The target was Reverse transcriptase zinc-binding domain-containing protein from Eleusine coracana subsp. coracana.

Target sequence: MIEHLLIRCVFSRDIWHHVLQWIGLAELQPRGDEASFNTWWRRASQRARKDTRKGLNSIIILTSWFLWKYRNRVVFDAHTPRPQILISEIRDEAKCWALAGAKRLGRILSQ

Starting minibinder sequence: MEKEYKKELLKKLKSSDDPGELVILILRIMEIAVSSNSEGSDEEQEIFKNYMISLANGDKIDLDDLE

In silico complex, binder last:
Amino acid sequence: MIEHLLIRCVFSRDIWHHVLQWIGLAELQPRGDEASFNTWWRRASQRARKDTRKGLNSIIILTSWFLWKYRNRVVFDAHTPRPQILISEIRDEAKCWALAGAKRLGRILSQ
Amino acid sequence: MEKEYKKELLKKLKSSDDPGELVILILRIMEIAVSSNSEGSDEEQEIFKNYMISLANGDKIDLDDLE
Repeated sequence: MIEHLLIRCVFSRDIWHHVLQWIGLAELQPRGDEASFNTWWRRASQRARKDTRKGLNSIIILTSWFLWKYRNRVVFDAHTPRPQILISEIRDEAKCWALAGAKRLGRILSQ
Repeated sequence: MEKEYKKELLKKLKSSDDPGELVILILRIMEIAVSSNSEGSDEEQEIFKNYMISLANGDKIDLDDLE
């Protein structure tokens, strides 16, 4: 279930915390009572400064993609969950997206 | 049944401009593509991967290339 994967799972919340902490926005991570991905995203976006909001949106999209890919590796390839590896992959891919022209993402990563 | 569900998701995807809904819809469509293991599944996954990248860049998504 996509909602469990993105926001309700303890593993996913750990990933959101570390990814957002990495870019200095840990206070915007999902709250314990937030069970809706859309509701959380709207709150985080509204609380972010306008100059960082688009970069935050890019990070949320990227992280969602990696959570989905990682769930597939665990389910289909019998991988043991390794949050630090996933966090490292997300960091590397975010830098690649920024180099490829995602300027709003590059701005937030330079902070 | 999955074919009809996929068509419903694509219809919602074409009509939505909410980023959270778009991400959820894209990932649900990707789940159908992966679990079906059908001919063209890898190509369809690459199309949706590129849509996720385009969405992250703030680009408009052109859905006419979908199946």

Every structure and every effect on binding below was computed, not measured, and reflects how a structure prediction model judged the interface.

The first mutant carried Met30→Leu/Ile53→Leu. In the binder's second helix, Met30 had rested against target Trp65 and Trp68, while Ile53 in its third helix lay on target Trp97. Compared with the parent sequence, meaning the best design so far, the mutant showed no change in predicted affinity. Leu30 reached only Trp68, and Leu53 stayed on Trp97. Similar hydrophobic side chains apparently served about equally well, and neither swap was kept.

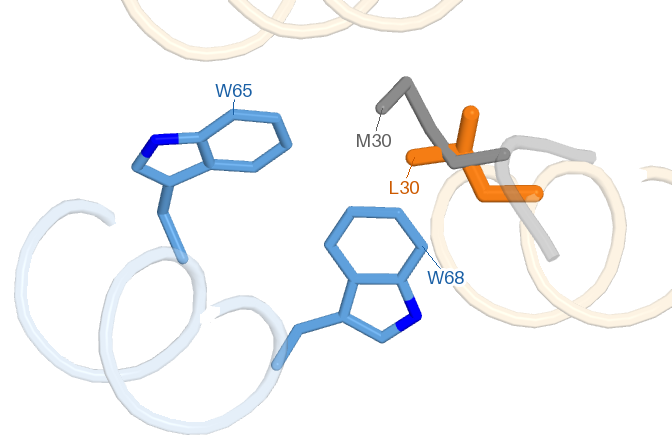
Met30→Leu beside target Trp65 and Trp68, with the old side chain in gray, the new one in orange and target residues in blue. Dashes in these pictures mark polar contacts in a single prediction; the text goes by what most predictions agree on, which may be fewer bonds.

Next came Glu21→Pro/Leu55→Pro. Glu21, in the second helix, had grazed target Asn38, and Leu55, in the third, had leaned on target Ile61. Once these swaps were introduced, the design became a far weaker binder in the prediction and was dropped. It could not be placed reliably on the target. Proline lacks the backbone hydrogen that helical hydrogen bonding needs, so either swap may have distorted its helix.

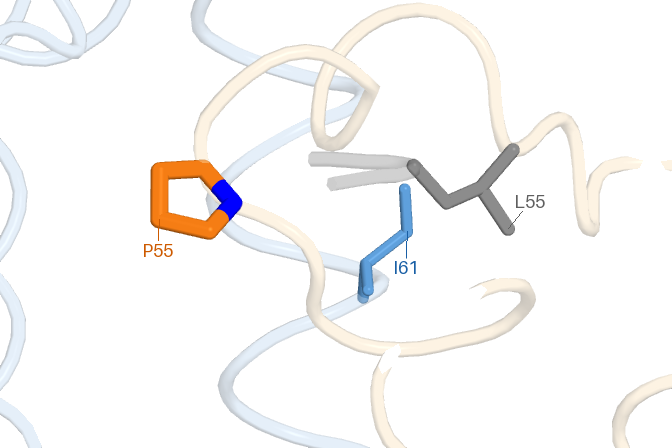
Leu55→Pro near target Ile61, with the mutant laid onto the parent's pose.

Pro19→Met/Met30→Gly altered the second helix, where Pro19 had touched target Trp41 and Met30 had spanned target Trp65 and Trp68. The predicted effect on affinity was strongly beneficial, and this mutant became the parent sequence. Met19 still met Trp41, whereas Gly30 hardly reached Trp68. Binder Gln45 gained a backbone hydrogen bond to Trp65 and contact with Trp68, and binder Glu46 settled against Trp65, although binder Ala56 and Asn57 lost some contacts. Removing bulk at position 30 may have let the third helix approach the tryptophans, but the credit could not be divided between the swaps.

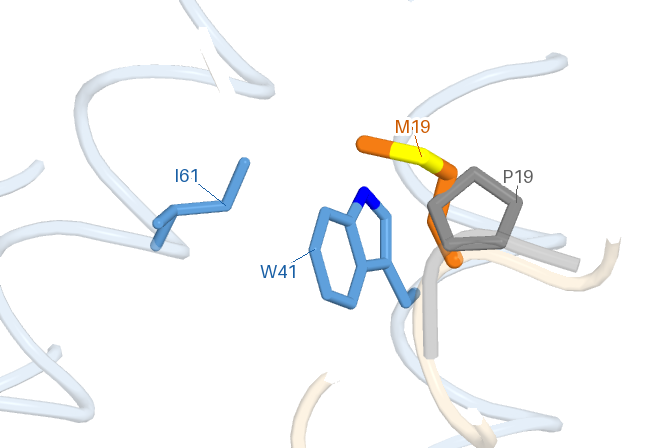
Pro19→Met with target Trp41 and Ile61.

Glu39→Lys reversed a charge in a binder loop, at a residue with no lasting target contact. For this mutant, the predicted association was on par with the parent sequence, which was retained. Lys39 found no steady partner either, so charge at this spot probably mattered little.

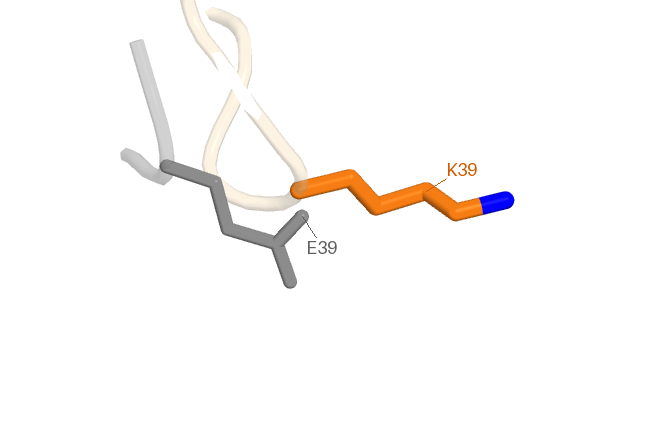
Glu39→Lys, with the old binder laid onto the new pose and no target residue close enough to draw.

In Val23→Phe/Glu46→Gln, the second-helix valine had sat against target Phe37 and Trp41. The third-helix glutamate had touched target Trp65 and formed a salt bridge with target Lys69. Relative to the parent sequence, the mutant showed a large loss of predicted affinity and was set aside. No dependable bound arrangement emerged. Phenylalanine may have been too bulky for the valine's niche, though removing the glutamate's charge could also have contributed.

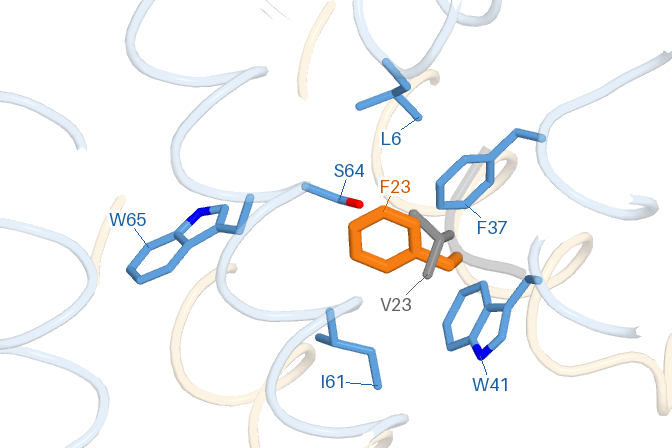
Val23→Phe among target Leu6, Phe37, Trp41, Ile61, Ser64 and Trp65.

Lys49→Ser/Ile53→Ala shortened two side chains on the third helix. Lys49 had lain along target Trp65 and formed a salt bridge with target Glu93, and Ile53 had covered target Trp97. With both swaps in place, the binder was predicted to be far weaker, and neither was kept. Ser49 and Ala53 still touched their tryptophans, but the bridge to Glu93 vanished, as did the one between binder Glu46 and target Lys69. Lost charge pairing and thinner hydrophobic cover were both plausible causes.

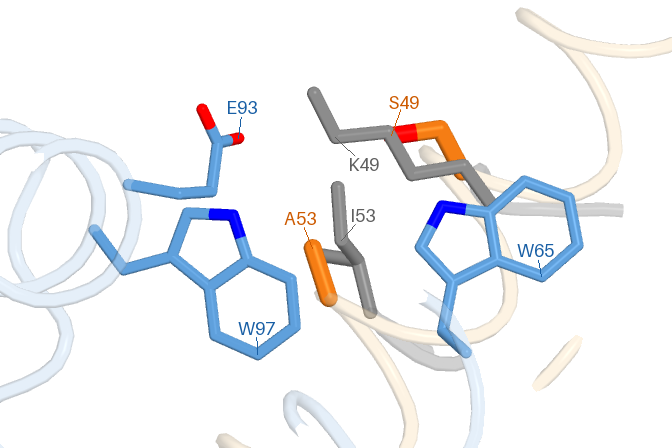
Lys49→Ser/Ile53→Ala with target Trp65, Glu93 and Trp97.

Val23→His/Ile53→Tyr put rings where the binder's valine had met target Phe37 and Trp41 and its isoleucine had met target Trp97. The computed effect on affinity was severely detrimental, so the parent sequence stood. The model gave no trustworthy placement from which to read contacts. A larger, polar histidine probably suited the hydrophobic surroundings of position 23 poorly, but the tyrosine could not be ruled out.

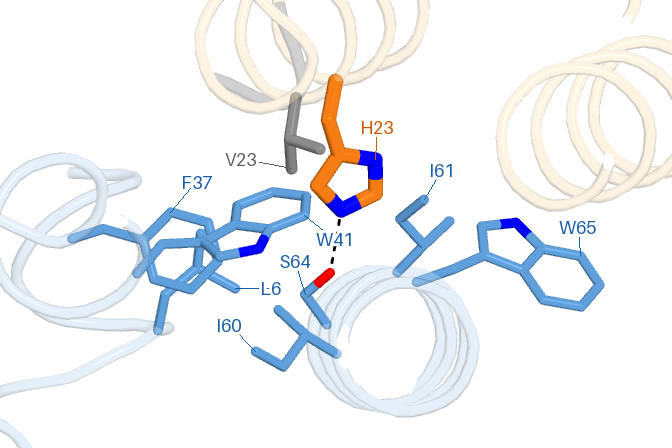
Val23→His amid target residues including Leu6, Phe37, Trp41, Ile61 and Trp65.

Gly20→Asp added an acidic side chain early in the second helix, where glycine had only skimmed target Phe37, Asn38 and Trp41. The modelled association was strongly disfavored relative to the parent sequence, and glycine stayed. Asp20 pressed against Asn38 and Trp41 and formed a salt bridge with target Arg42, while binder Ile24 lost touch with target Ile2. The cost of partly burying a charge may have outweighed the new bridge.

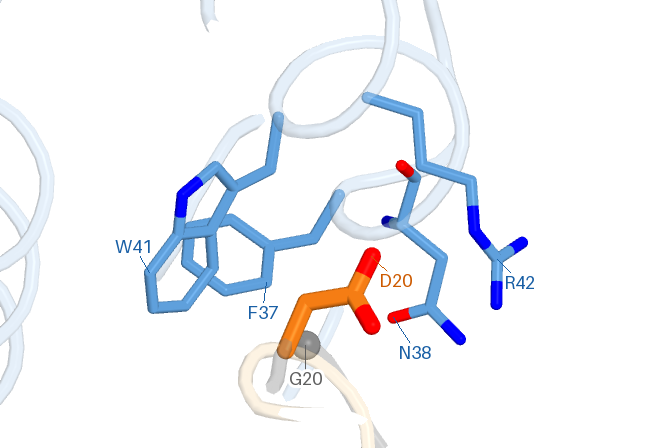
Gly20→Asp with target Phe37, Asn38, Trp41 and Arg42.

Asp18→Asn neutralized a binder loop residue that had made a hydrogen bond to target Asn38 and a salt bridge with target Arg42. Against the parent sequence, the mutant showed essentially unchanged predicted affinity and was not adopted. Asn18 preserved the hydrogen bond but gave up the bridge. That charge pair seemed to contribute little, as is common where water can compete for both partners.

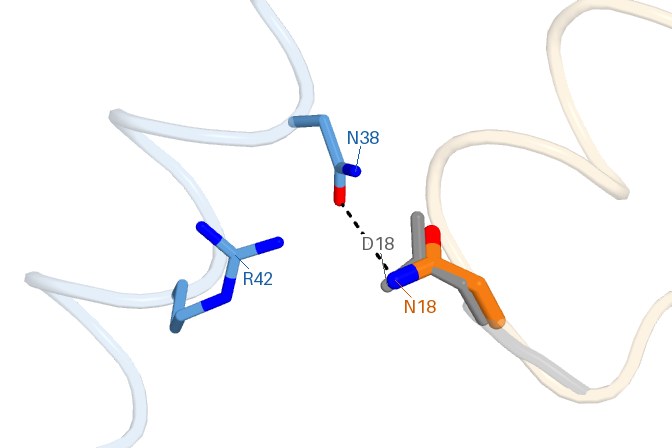
Asp18→Asn beside target Asn38 and Arg42.

Val23→Ile, made alone, slightly enlarged the binder side chain nestled against target Phe37 and Trp41. The swap made the design a weaker binder by prediction, and it was discarded. Ile23 kept both aromatic neighbors and also reached target Ile61, but binder Leu55 lost its own contact with that residue. Together with the phenylalanine and histidine mutants, this suggested a niche with little room for anything beyond valine.

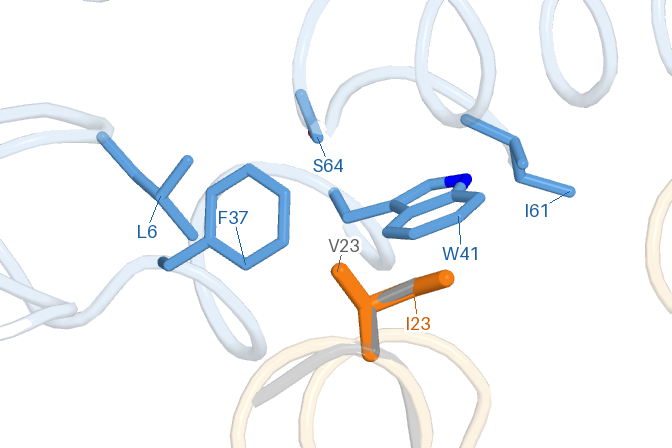
Val23→Ile among target Leu6, Phe37, Trp41, Ile61 and Ser64.

Gln45→Glu introduced a charge on the third helix with little change in shape. Gln45 had made a backbone hydrogen bond to target Trp65 and rested on target Trp68. The expected effect on affinity was beneficial, and the mutant became the parent sequence. Glu45 kept those contacts, touched target Lys69 and Asn72, hydrogen-bonded to Asn72 and formed a salt bridge with target Arg73. Binder Ser41 and Asp42 also engaged Arg73, while binder Glu46 let go of Trp65 and Lys69. An acid likely suited this positively charged stretch of the target.

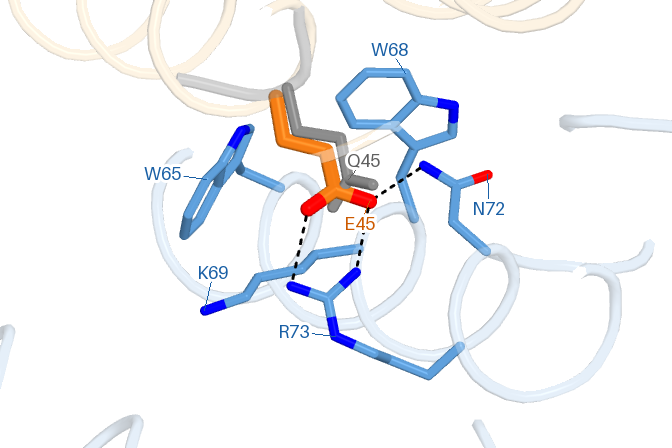
Gln45→Glu with target Trp65, Trp68, Lys69, Asn72 and Arg73.

Gly20→Ala added a methyl group where the binder had lightly brushed target Phe37, Asn38 and Trp41. The predicted association matched that of the parent sequence, so the swap was not carried forward. Ala20 made fuller contact with the same residues to no evident advantage. Since a methyl fitted, aspartate's earlier penalty probably came from its charge or greater size.

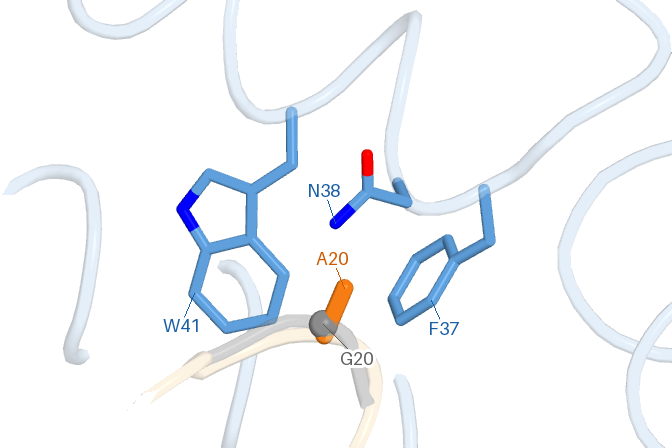
Gly20→Ala beside target Phe37, Asn38 and Trp41.

Glu21→Ser/Glu45→Asp replaced two binder glutamates. Glu21 had scarcely met target Asn38, whereas Glu45 had engaged target Trp65, Trp68, Lys69, Asn72 and Arg73. In comparison to the parent sequence, the mutant showed a steep fall in computed affinity and was rejected. Ser21 hydrogen-bonded to Asn38, but Asp45 only grazed Trp65 and Lys69. Binder Ser41 and Asp42 also lost Arg73, and binder Phe48 left Trp68. Aspartate may have been too short to sustain this network, although its effect was not separated from the serine's.

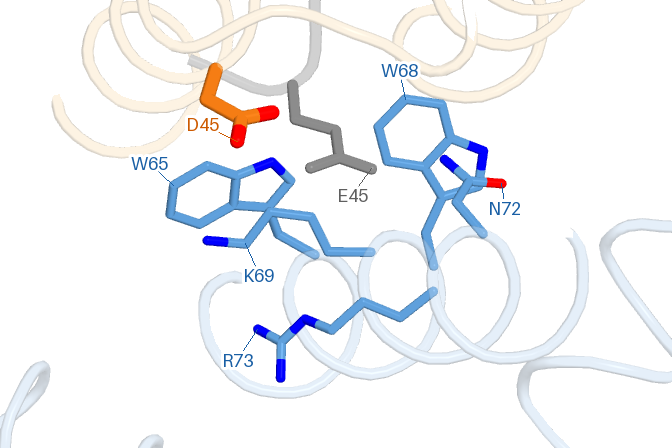
Glu45→Asp with target Trp65, Trp68, Lys69, Asn72 and Arg73.

Gly30→Val restored a side chain to the second helix where glycine had made only glancing contact with target Trp68. Once it was introduced, the binder became far weaker in the model, and glycine was retained. Val30 lay against target Trp65 and Trp68, and binder Ala56 regained earlier contacts. However, binder Glu31, Val34 and Ser41 parted from target Ile2, Phe76 and Arg73, respectively. The branched side chain may have acted as a wedge, supporting the idea that the earlier removal of methionine had made useful room.

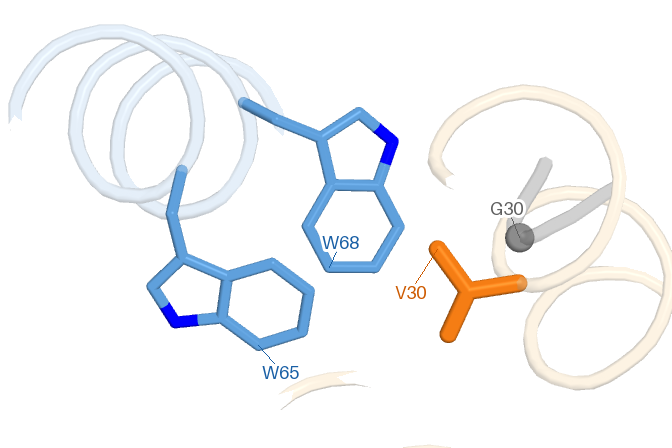
Gly30→Val beside target Trp65 and Trp68.

Glu31→Asp shortened a second-helix acid that had touched target Ile2 and formed a salt bridge with target Arg71. The effect on predicted affinity was favorable, making this mutant the parent sequence. Asp31 held the bridge and gained a hydrogen bond to target Trp68, while giving up Ile2. The shorter chain probably placed its carboxylate where it could serve both the arginine and the tryptophan.

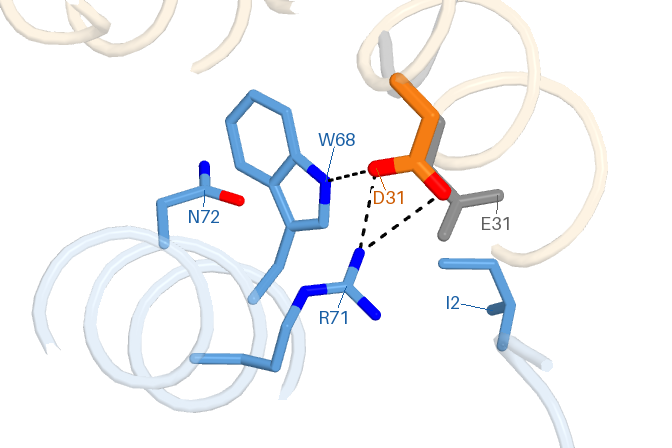
Glu31→Asp with target Ile2, Trp68, Arg71 and Asn72.

Glu45→Gly removed a binder side chain that, in this parent, lay against target Trp68 and Lys69 and hydrogen-bonded to target Asn72. The computed association was disfavored relative to the parent sequence, and glutamate stayed. Gly45 retained only the backbone hydrogen bond to target Trp65. Binder Glu46 recovered its bridge to Lys69, but binder Asp42 came near the like charge of target Asp77. As with aspartate, the result suggested that position 45 needed glutamate's reach.

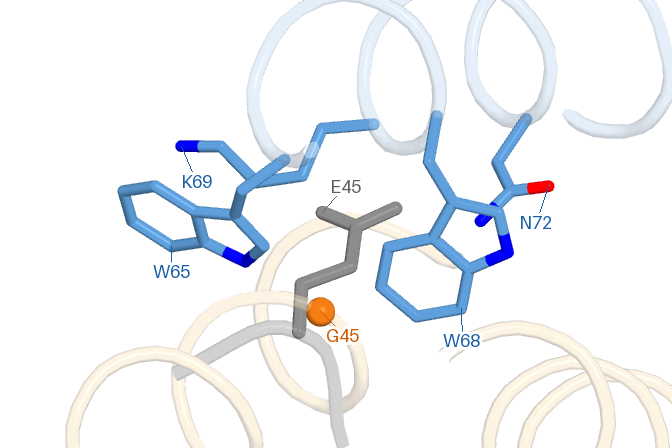
Glu45→Gly with target Trp65, Trp68, Lys69 and Asn72.

Gly20→Ala was then tried on the updated parent sequence, whose glycine still only skirted target Phe37, Asn38 and Trp41. Compared with that parent, the mutant showed no real change in predicted affinity and was not kept. Ala20 again sat more fully against those residues, and binder Asp18 traded its bridge with target Arg42 for a hydrogen bond to Asn38. The methyl appeared to be merely tolerated in both backgrounds.

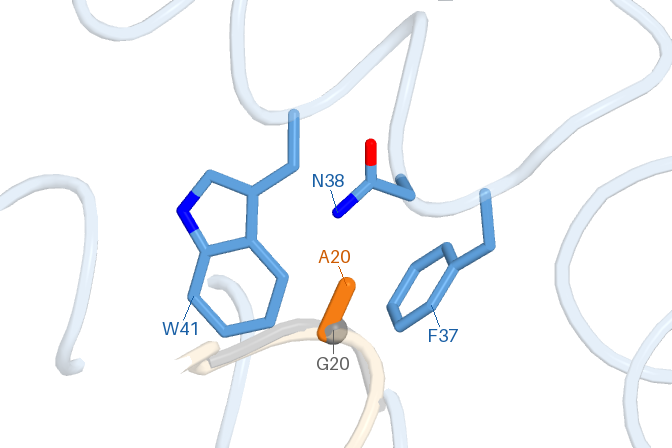
Gly20→Ala in the Asp31 binder, with target Phe37, Asn38 and Trp41.

Ile53→Met put a flexible, unbranched side chain where the third helix had rested on target Trp97. With this swap, the binder was predicted to be neither tighter nor weaker, and isoleucine remained. Met53 lay on the same tryptophan, whose broad face seemed to accept medium-sized hydrophobic side chains of several shapes.

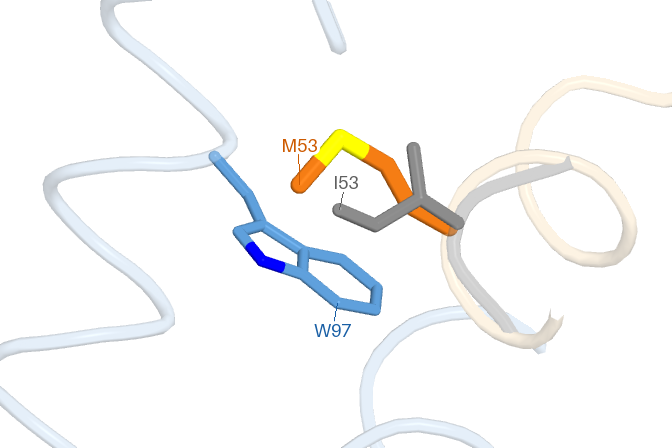
Ile53→Met beside target Trp97.

The best design overall carried Pro19→Met/Met30→Gly/Glu31→Asp/Gln45→Glu. Its interface was modelled with confidence, and it was predicted to bind far better than the starting minibinder.

Final sequence: MEKEYKKELLKKLKSSDDMGELVILILRIGDIAVSSNSEGSDEEEEIFKNYMISLANGDKIDLDDLE

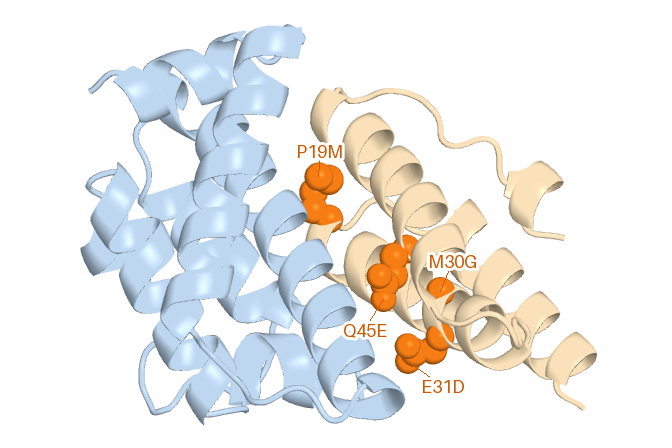
The whole final complex, with the target in pale blue, the binder in pale orange and the side chains that differ from the start as orange spheres.

The predictions favored a binder that laid two largely hydrophobic helical faces across the target's aromatic residues. On the second helix, Met19 and Val23 covered target Trp41, Val23 and Ile24 met target Phe37, and Leu27 and Val34 lay against target Trp68. On the third, Phe48 met target Trp68, Met52 and Leu55 met target Ile61, and Ile53 and Ala56 covered target Trp97. Size mattered unevenly on the binder: valine was preferred at position 23 and glycine at 30, position 20 accepted glycine or alanine, and position 53 accepted isoleucine, methionine and probably leucine.

Around that core, the predictions favored acids of particular lengths: a short aspartate at binder position 31 for target Arg71 and Trp68, and a longer glutamate at 45 for the target surface around Lys69 and Asn72. Binder Lys49, paired with target Glu93, seemed worth keeping, whereas charge at binder positions 18 and 39 made little difference. The changes to avoid, by these predictions, were extra bulk at 23, valine at 30, aspartate at 20, a shortened side chain at 45, trimming 49 and 53 together, and the pair of prolines at helical positions 21 and 55.